Side-chain replacements in a nanobody directed at a DUF4287 protein

The target was a DUF4287 domain-containing protein from Chloroflexota: MSALDQTVQTQLESIQAQLGMSLADVAELVKRTGLTRQGDIRWMLEREYGIKHGDAKMLVSVLFESHQQVAI

The starting binder was a nanobody of 120 residues: DVQLVESGGGLVQAGGSLGLSCAASGTSFTVKIPGWYRQAPGKQREMVATSTRGGTTNYADSAKGRFTISRDNAKNTVYLQMNSLKPEDTAVYYCNYWLRREGAGPEDYWGQGTQVTVSS

This is the structural model for those sequences.
Amino acid sequence: MSALDQTVQTQLESIQAQLGMSLADVAELVKRTGLTRQGDIRWMLEREYGIKHGDAKMLVSVLFESHQQVAI
Amino acid sequence: DVQLVESGGGLVQAGGSLGLSCAASGTSFTVKIPGWYRQAPGKQREMVATSTRGGTTNYADSAKGRFTISRDNAKNTVYLQMNSLKPEDTAVYYCNYWLRREGAGPEDYWGQGTQVTVSS
């Protein structure tokens, strides 16, 4: 696990703690909003959940990568 | 503990309108996504409309243009205004709150359901 991967994991854990939601919970939140464009999702997270721009950008990027890796 | 109470169902002629409401009561919870679902006999429950507290709405294709979800965040109440009703809209309508209790992740809470019947 690279130093960059460690930094990303630490950031993700901080975001999840801030939200009180796991990554799976965040994915479910996004699904229920019906938003599909990454920009719209980032804006919603920033506006409605107070997530900093950089954190929202990283969170959405990770969610889209995870979705691609999980067929079911 | 969280309790959901739906109201507003009933019998209506095709082309008519109905308004549904659902209030969530209890302590120590945060609503993430209120919404409306429906289940016709012999079919799976399906999403009709959802809303975030900030006003981001999502509608099933069958509801777009005819149904409007709204909410009163102060009362933890969600509404569904249904216009131009069709017999195909006949179902039990359930409100759903995807909400977080202190110390837990979000979970689904469901109302008892209210029957909507649309006659031709």

Numbering is sequential along each chain and follows no antibody scheme. The target site comprised helical residues, including L19, D25, L29, R32, T33, M44 and R47 to Y49, and the loop residues G20, M21, G34 and L35. Initially, the binder's CDR1 loop rested on target M21, L29 and R32, while CDR2 met R32 to L35, R47 and E48. CDR3 covered target residues between G20 and R32, with binder D108 forming a salt bridge to the latter. All structures and outcomes were computed, and none was confirmed by experiment.

(1) The variant combining K32Y in CDR1 and G54Y in CDR2 gained predicted affinity over the starting binder. Binder Y32 kept the lysine's packing on target M21, added packing on Y49 and hydrogen-bonded to the L19 backbone. At binder position 54, the backbone hydrogen bond moved from target R47 to E48, against which the new ring lay. Binder T52 also gained packing on E48, and binder R53 a backbone hydrogen bond to it. Neither replacement could be credited alone, and together they defined the working design.

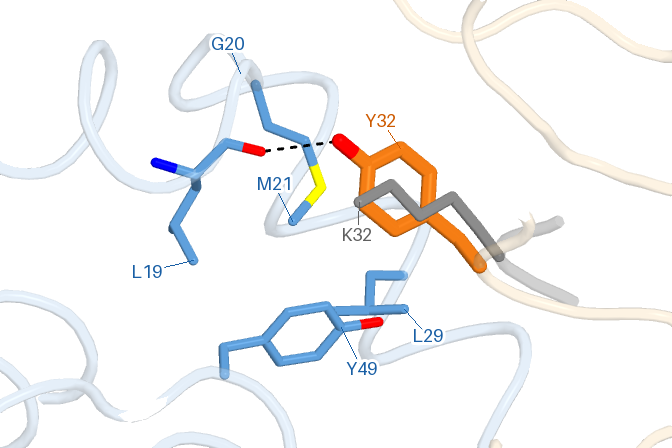
Binder K32Y near target L19, M21 and Y49, with the old side chain in gray, the new one in orange and target residues in blue. The close-ups each come from a single predicted structure, whose polar contacts are dashed; only those that persist from model to model count as bonds in the text.

(2) Against the target, the Y32W variant was predicted to perform worse than the working design. Tryptophan lay against target M21 and D25 but gave up the tyrosine's hydrogen bond to L19 and its packing on Y49. Binder T52 and R53 lost their new contacts with target E48, and binder W98 left target M21. The larger ring, lacking a hydroxyl, apparently shifted the fit.

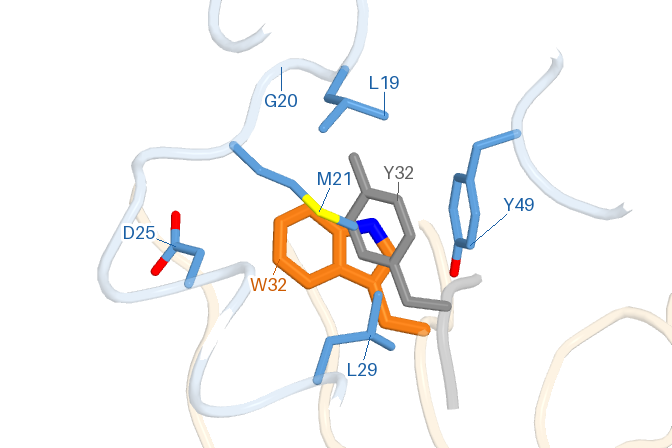
Binder Y32W with target L19, M21, D25 and Y49.

(3) With W98E in CDR3, affinity was expected to decrease sharply. Binder W98 had spanned target M21, D25, E28, L29 and R32, whereas the glutamate variant could not be placed reliably. A plausible cause was the exchange of a nonpolar ring for a negative charge near the target's acidic D25 and E28.

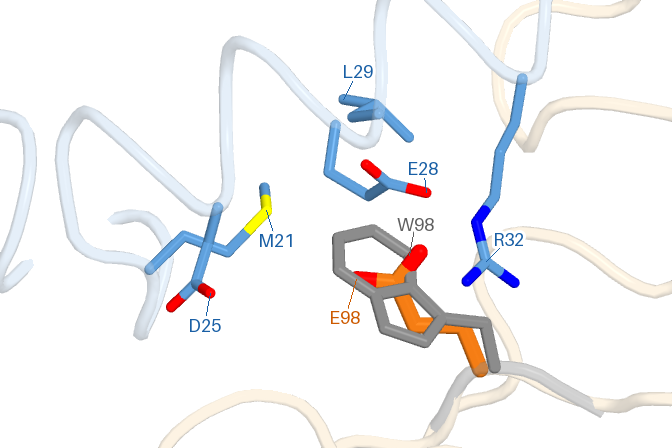
Binder W98E laid onto the earlier design's pose, with target M21, D25, E28, L29 and R32.

(4) The CDR3 pair R100M and G105A greatly weakened predicted affinity. Binder R100 had only grazed target G20, and binder G105 had no stable partner, yet the variant yielded no dependable binding orientation. These sparse contacts did not explain the loss, and the two replacements could not be separated.

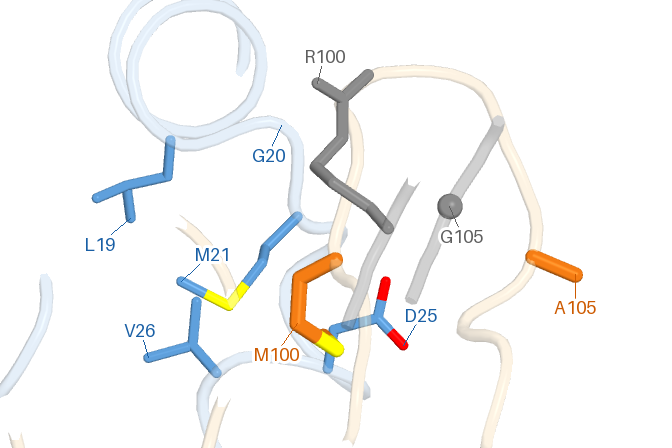
Binder R100M and G105A laid onto the earlier design's pose, near target G20, M21 and D25.

(5) Y32W together with N58D in CDR2 gave a much worse predicted binder. Binder N58 had hydrogen-bonded to the backbone of target R32 and packed against T33 and G34, but the variant's placement was uncertain. Since Y32W alone had cost less, N58D probably added to the damage, perhaps because aspartate cannot donate a hydrogen bond to a backbone carbonyl.

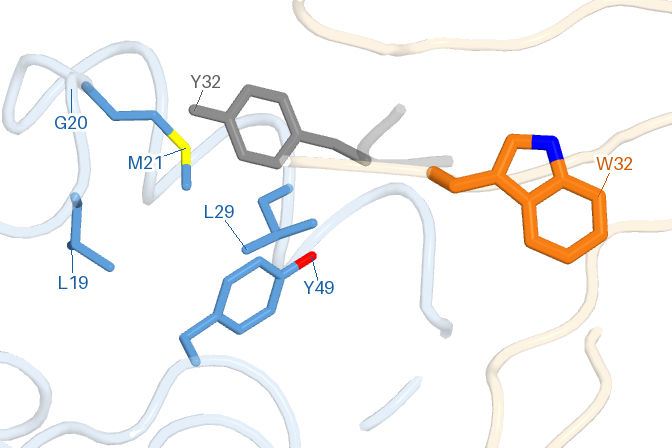
Binder Y32W in the double variant, with target L19, M21 and Y49.

(6) In comparison to the working design, the binder carrying Y54F and T57Q in CDR2 showed essentially no change in computed affinity. Binder F54 kept the backbone hydrogen bond to target E48 and lay against R47 and E48, while binder Q57 lost the threonine's marginal contact with target T33. The hydroxyl at position 54 thus seemed dispensable, although opposing effects could have cancelled. Neither replacement was retained.

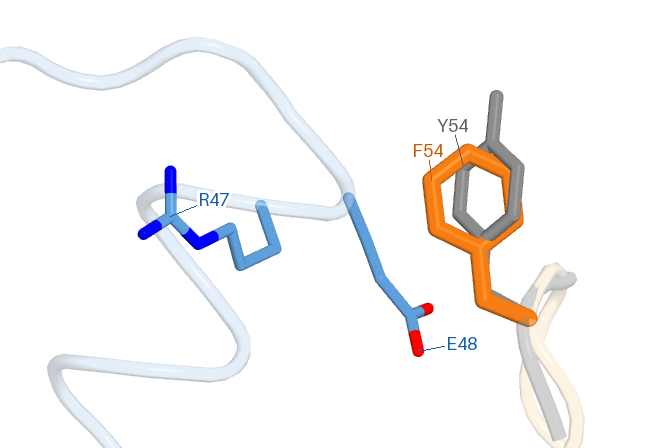
Binder Y54F beside target R47 and E48.

(7) The N58Y variant lost much of its predicted affinity. Where asparagine had fitted against target R32, T33 and G34, tyrosine produced no trustworthy complex. Read alongside N58D, this suggested that a small, neutral hydrogen-bond donor suited this stretch of target backbone better than a bulky ring or an acid.

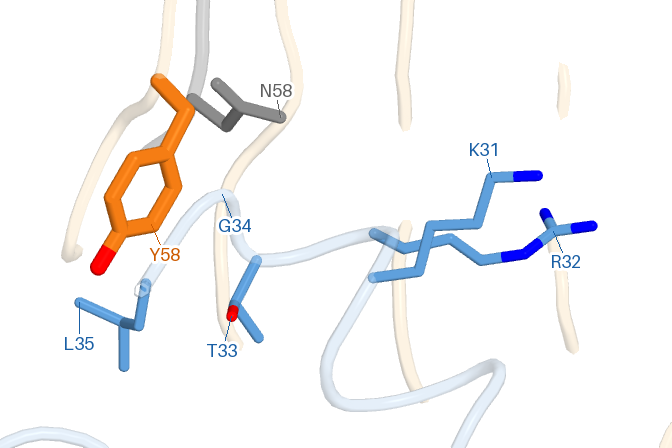
Binder N58Y beside target residues K31 to L35.

(8) The W98F variant performed far better in the prediction than the working design. Phenylalanine kept the packing on target D25 and R32 but gave up M21, E28 and L29, while binder I33 gained contact with target T33. The smaller ring may have let neighbouring residues settle while preserving the nonpolar face that glutamate lacked. W98F joined K32Y and G54Y in the working design.

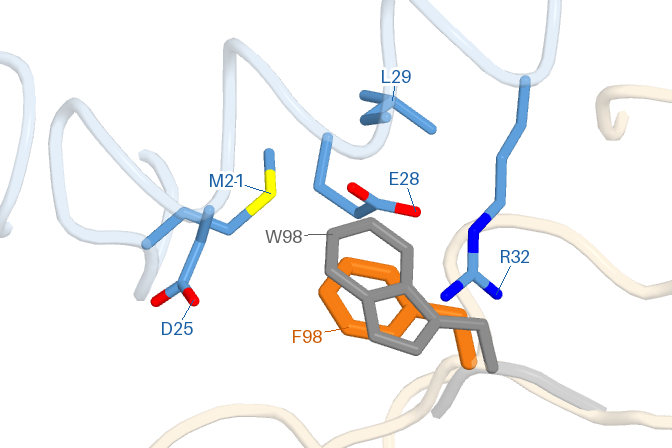
Binder W98F with target M21, D25, E28, L29 and R32.

(9) With Y32N, affinity was expected to fall steeply. Binder Y32 by now hydrogen-bonded to the backbones of both target L19 and G20, besides packing on M21 and Y49. Asparagine instead bonded to Y49 and packed against L29 and Y49, and binder F98 moved from target D25 towards E28 and L29. The amide was probably too short to reach the backbone groups that tyrosine had engaged.

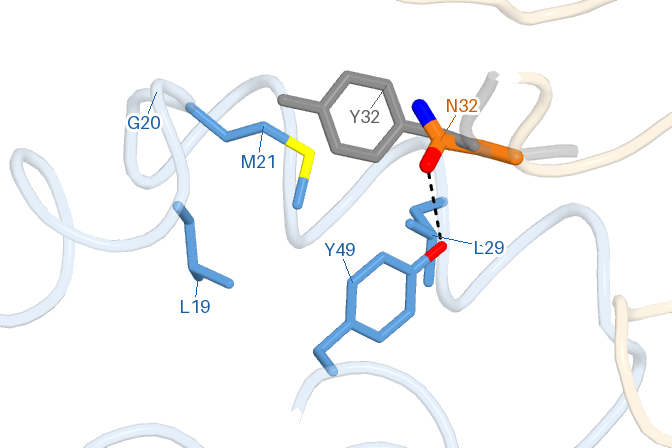
Binder Y32N with target L19, G20, L29 and Y49.

(10) Y32K, which restored the starting residue, markedly weakened modelled affinity. No reliable arrangement emerged in place of the tyrosine's contacts with target L19, G20, M21 and Y49. Lysine had rested on M21 in the starting binder, but its flexible, charged chain apparently could not substitute for a rigid ring bearing a hydroxyl.

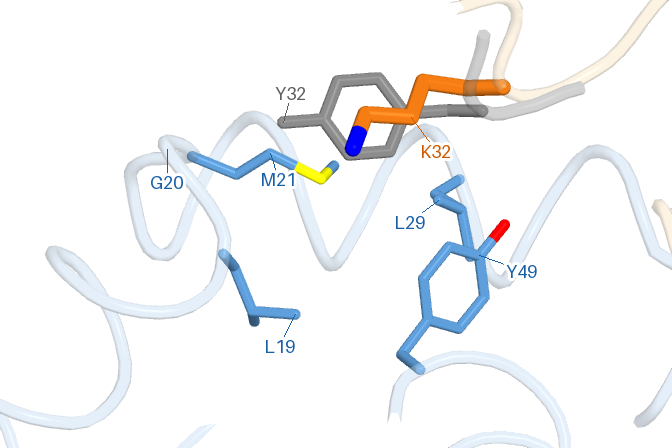
Binder Y32K with target L19, G20, M21 and Y49.

(11) Y54K made a far poorer predicted binder. Lysine preserved the tyrosine's contacts with target R47 and E48 and even added hydrogen bonds to R47. Elsewhere, however, binder Y32 lost its bond to target G20, and binder I33 left target T33. The local gains may have been outweighed by these shifts, or by placing a positive charge beside R47.

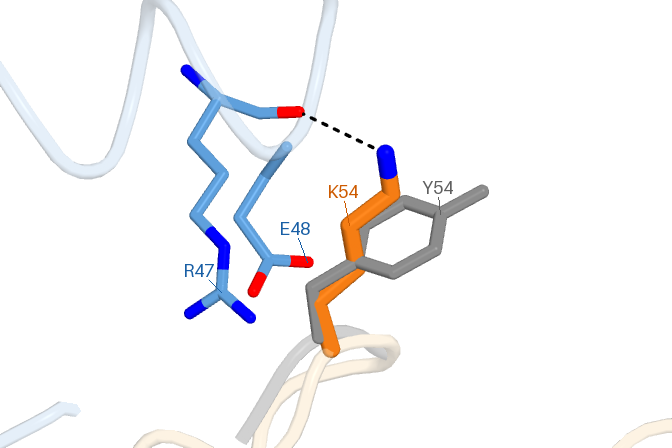
Binder Y54K beside target R47 and E48.

(12) Compared with the working design, the binder carrying P34A in CDR1 showed a gain in predicted affinity. Neither proline nor alanine made lasting contact with the target, although binder T56 gained packing on target M44 and binder P106 left target M21. The benefit was presumably indirect, perhaps from relaxing the backbone beside binder Y32 and I33. P34A was carried into the working design.

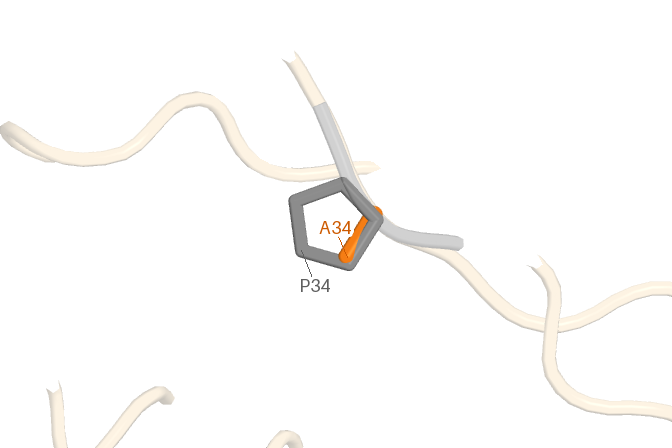
Binder P34A, with no target residue close enough to be drawn.

(13) The R100L variant lost predicted affinity heavily. Binder R100 had rested on target G20, whereas leucine found no consistent partner. The bond from binder Y32 to G20 also disappeared, as did the packing of binder I33 on target T33 and binder T56 on target M44. Arginine's long, polar side chain may have helped hold the binder against this target loop.

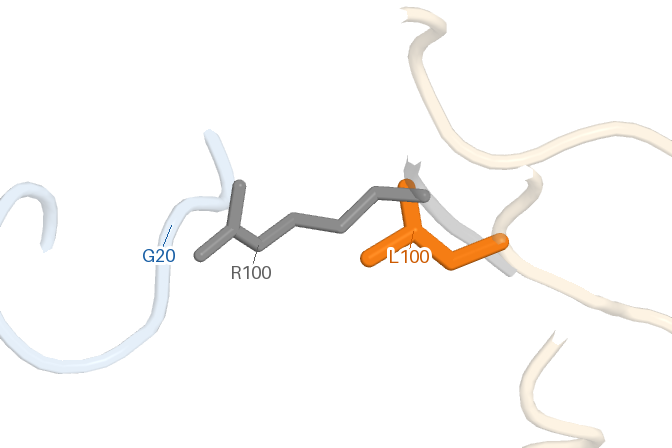
Binder R100L near target G20.

(14) The T52P variant was predicted to perform far worse than the working design. Binder T52, in CDR2, had both hydrogen-bonded to and packed against target E48, and with proline the complex could not be modelled with confidence. Proline removed the hydroxyl and may also have distorted the loop that presented binder R53 and Y54 to the same glutamate.

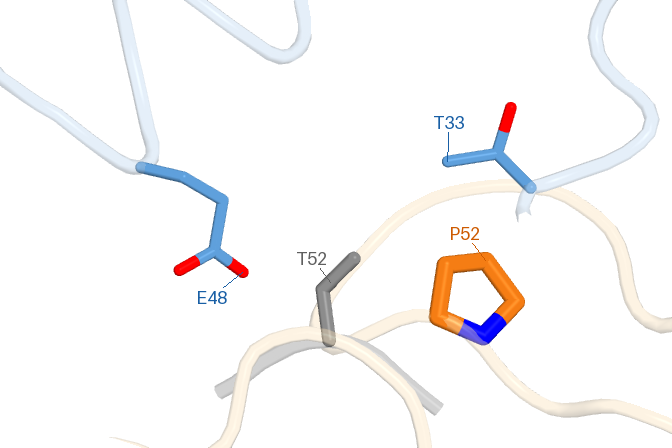
Binder T52P with target T33 and E48.

(15) With Y32H, affinity was expected to drop substantially. Histidine packed against and hydrogen-bonded to target Y49, but lost the tyrosine's contacts with L19, G20 and M21. As with asparagine, binder F98 picked up target E28 and L29 while binder I33 left target T33. An aromatic ring seemed insufficient without tyrosine's reach and hydroxyl.

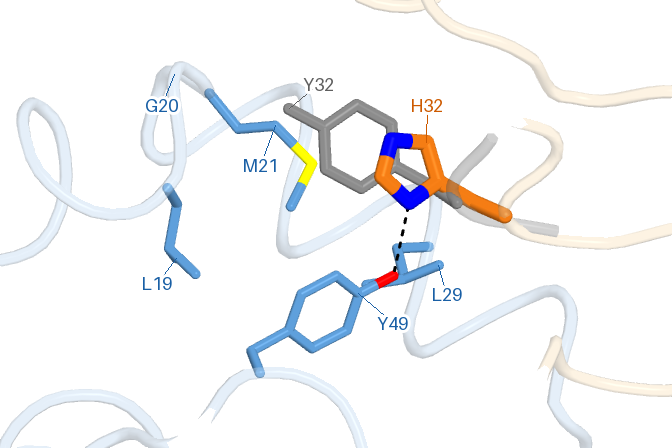
Binder Y32H with target L19, G20, M21 and Y49.

(16) The CDR3 pair R100Y and D108I strongly weakened computed affinity. Binder Y100 only brushed target G20, where arginine had packed, and binder I108 exchanged the salt bridge to target R32 for glancing contact with E28 and R32. Binder Y32 lost its bonds to the target backbone, and binder R53 its bond to target E48. Losing the charge pair plausibly mattered, but its share was unresolved, since replacing R100 alone with leucine had also been costly.

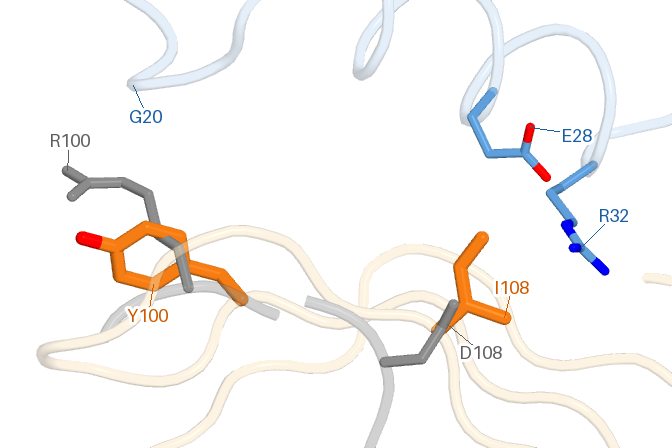
Binder D108I and R100Y with target G20, E28 and R32.

The best design overall was variant 12, carrying K32Y, P34A, G54Y and W98F. It was predicted to bind far better than the starting nanobody, and its interface was modelled with confidence.

Its sequence was: DVQLVESGGGLVQAGGSLGLSCAASGTSFTVYIAGWYRQAPGKQREMVATSTRYGTTNYADSAKGRFTISRDNAKNTVYLQMNSLKPEDTAVYYCNYFLRREGAGPEDYWGQGTQVTVSS

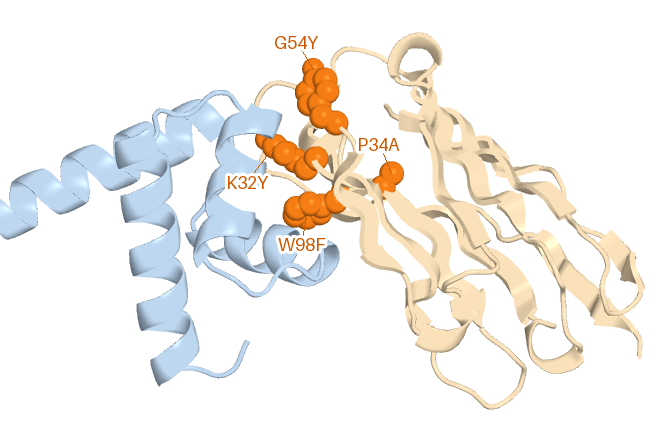
The whole final complex, with the target in pale blue, the binder in pale orange and side chains that differ from the start as orange spheres.

Taken together, the predictions favored a binder that engaged three parts of the target. At target L19, G20, M21 and Y49, they favored tyrosine at binder position 32, which combined ring packing with hydrogen bonds to the target backbone, supported by binder R100 on G20. Around target R32, they favored a compact aromatic ring at binder position 98 and a small neutral amide at 58, alongside packing from binder I33, hydrogen bonds from binder T50 and N96, and the salt bridge from binder D108. At target E48, they favored threonine at binder position 52 and an aromatic residue at 54. Away from direct contact, alanine was preferred to proline at binder position 34.

The predictions disfavored tryptophan, asparagine, lysine or histidine at binder position 32, proline at 52, lysine at 54, tyrosine and probably aspartate at 58, and glutamate at 98, as well as every variant that removed R100, including the one that also removed D108. Extra bulk or additional local contacts were no assurance of a better predicted binder.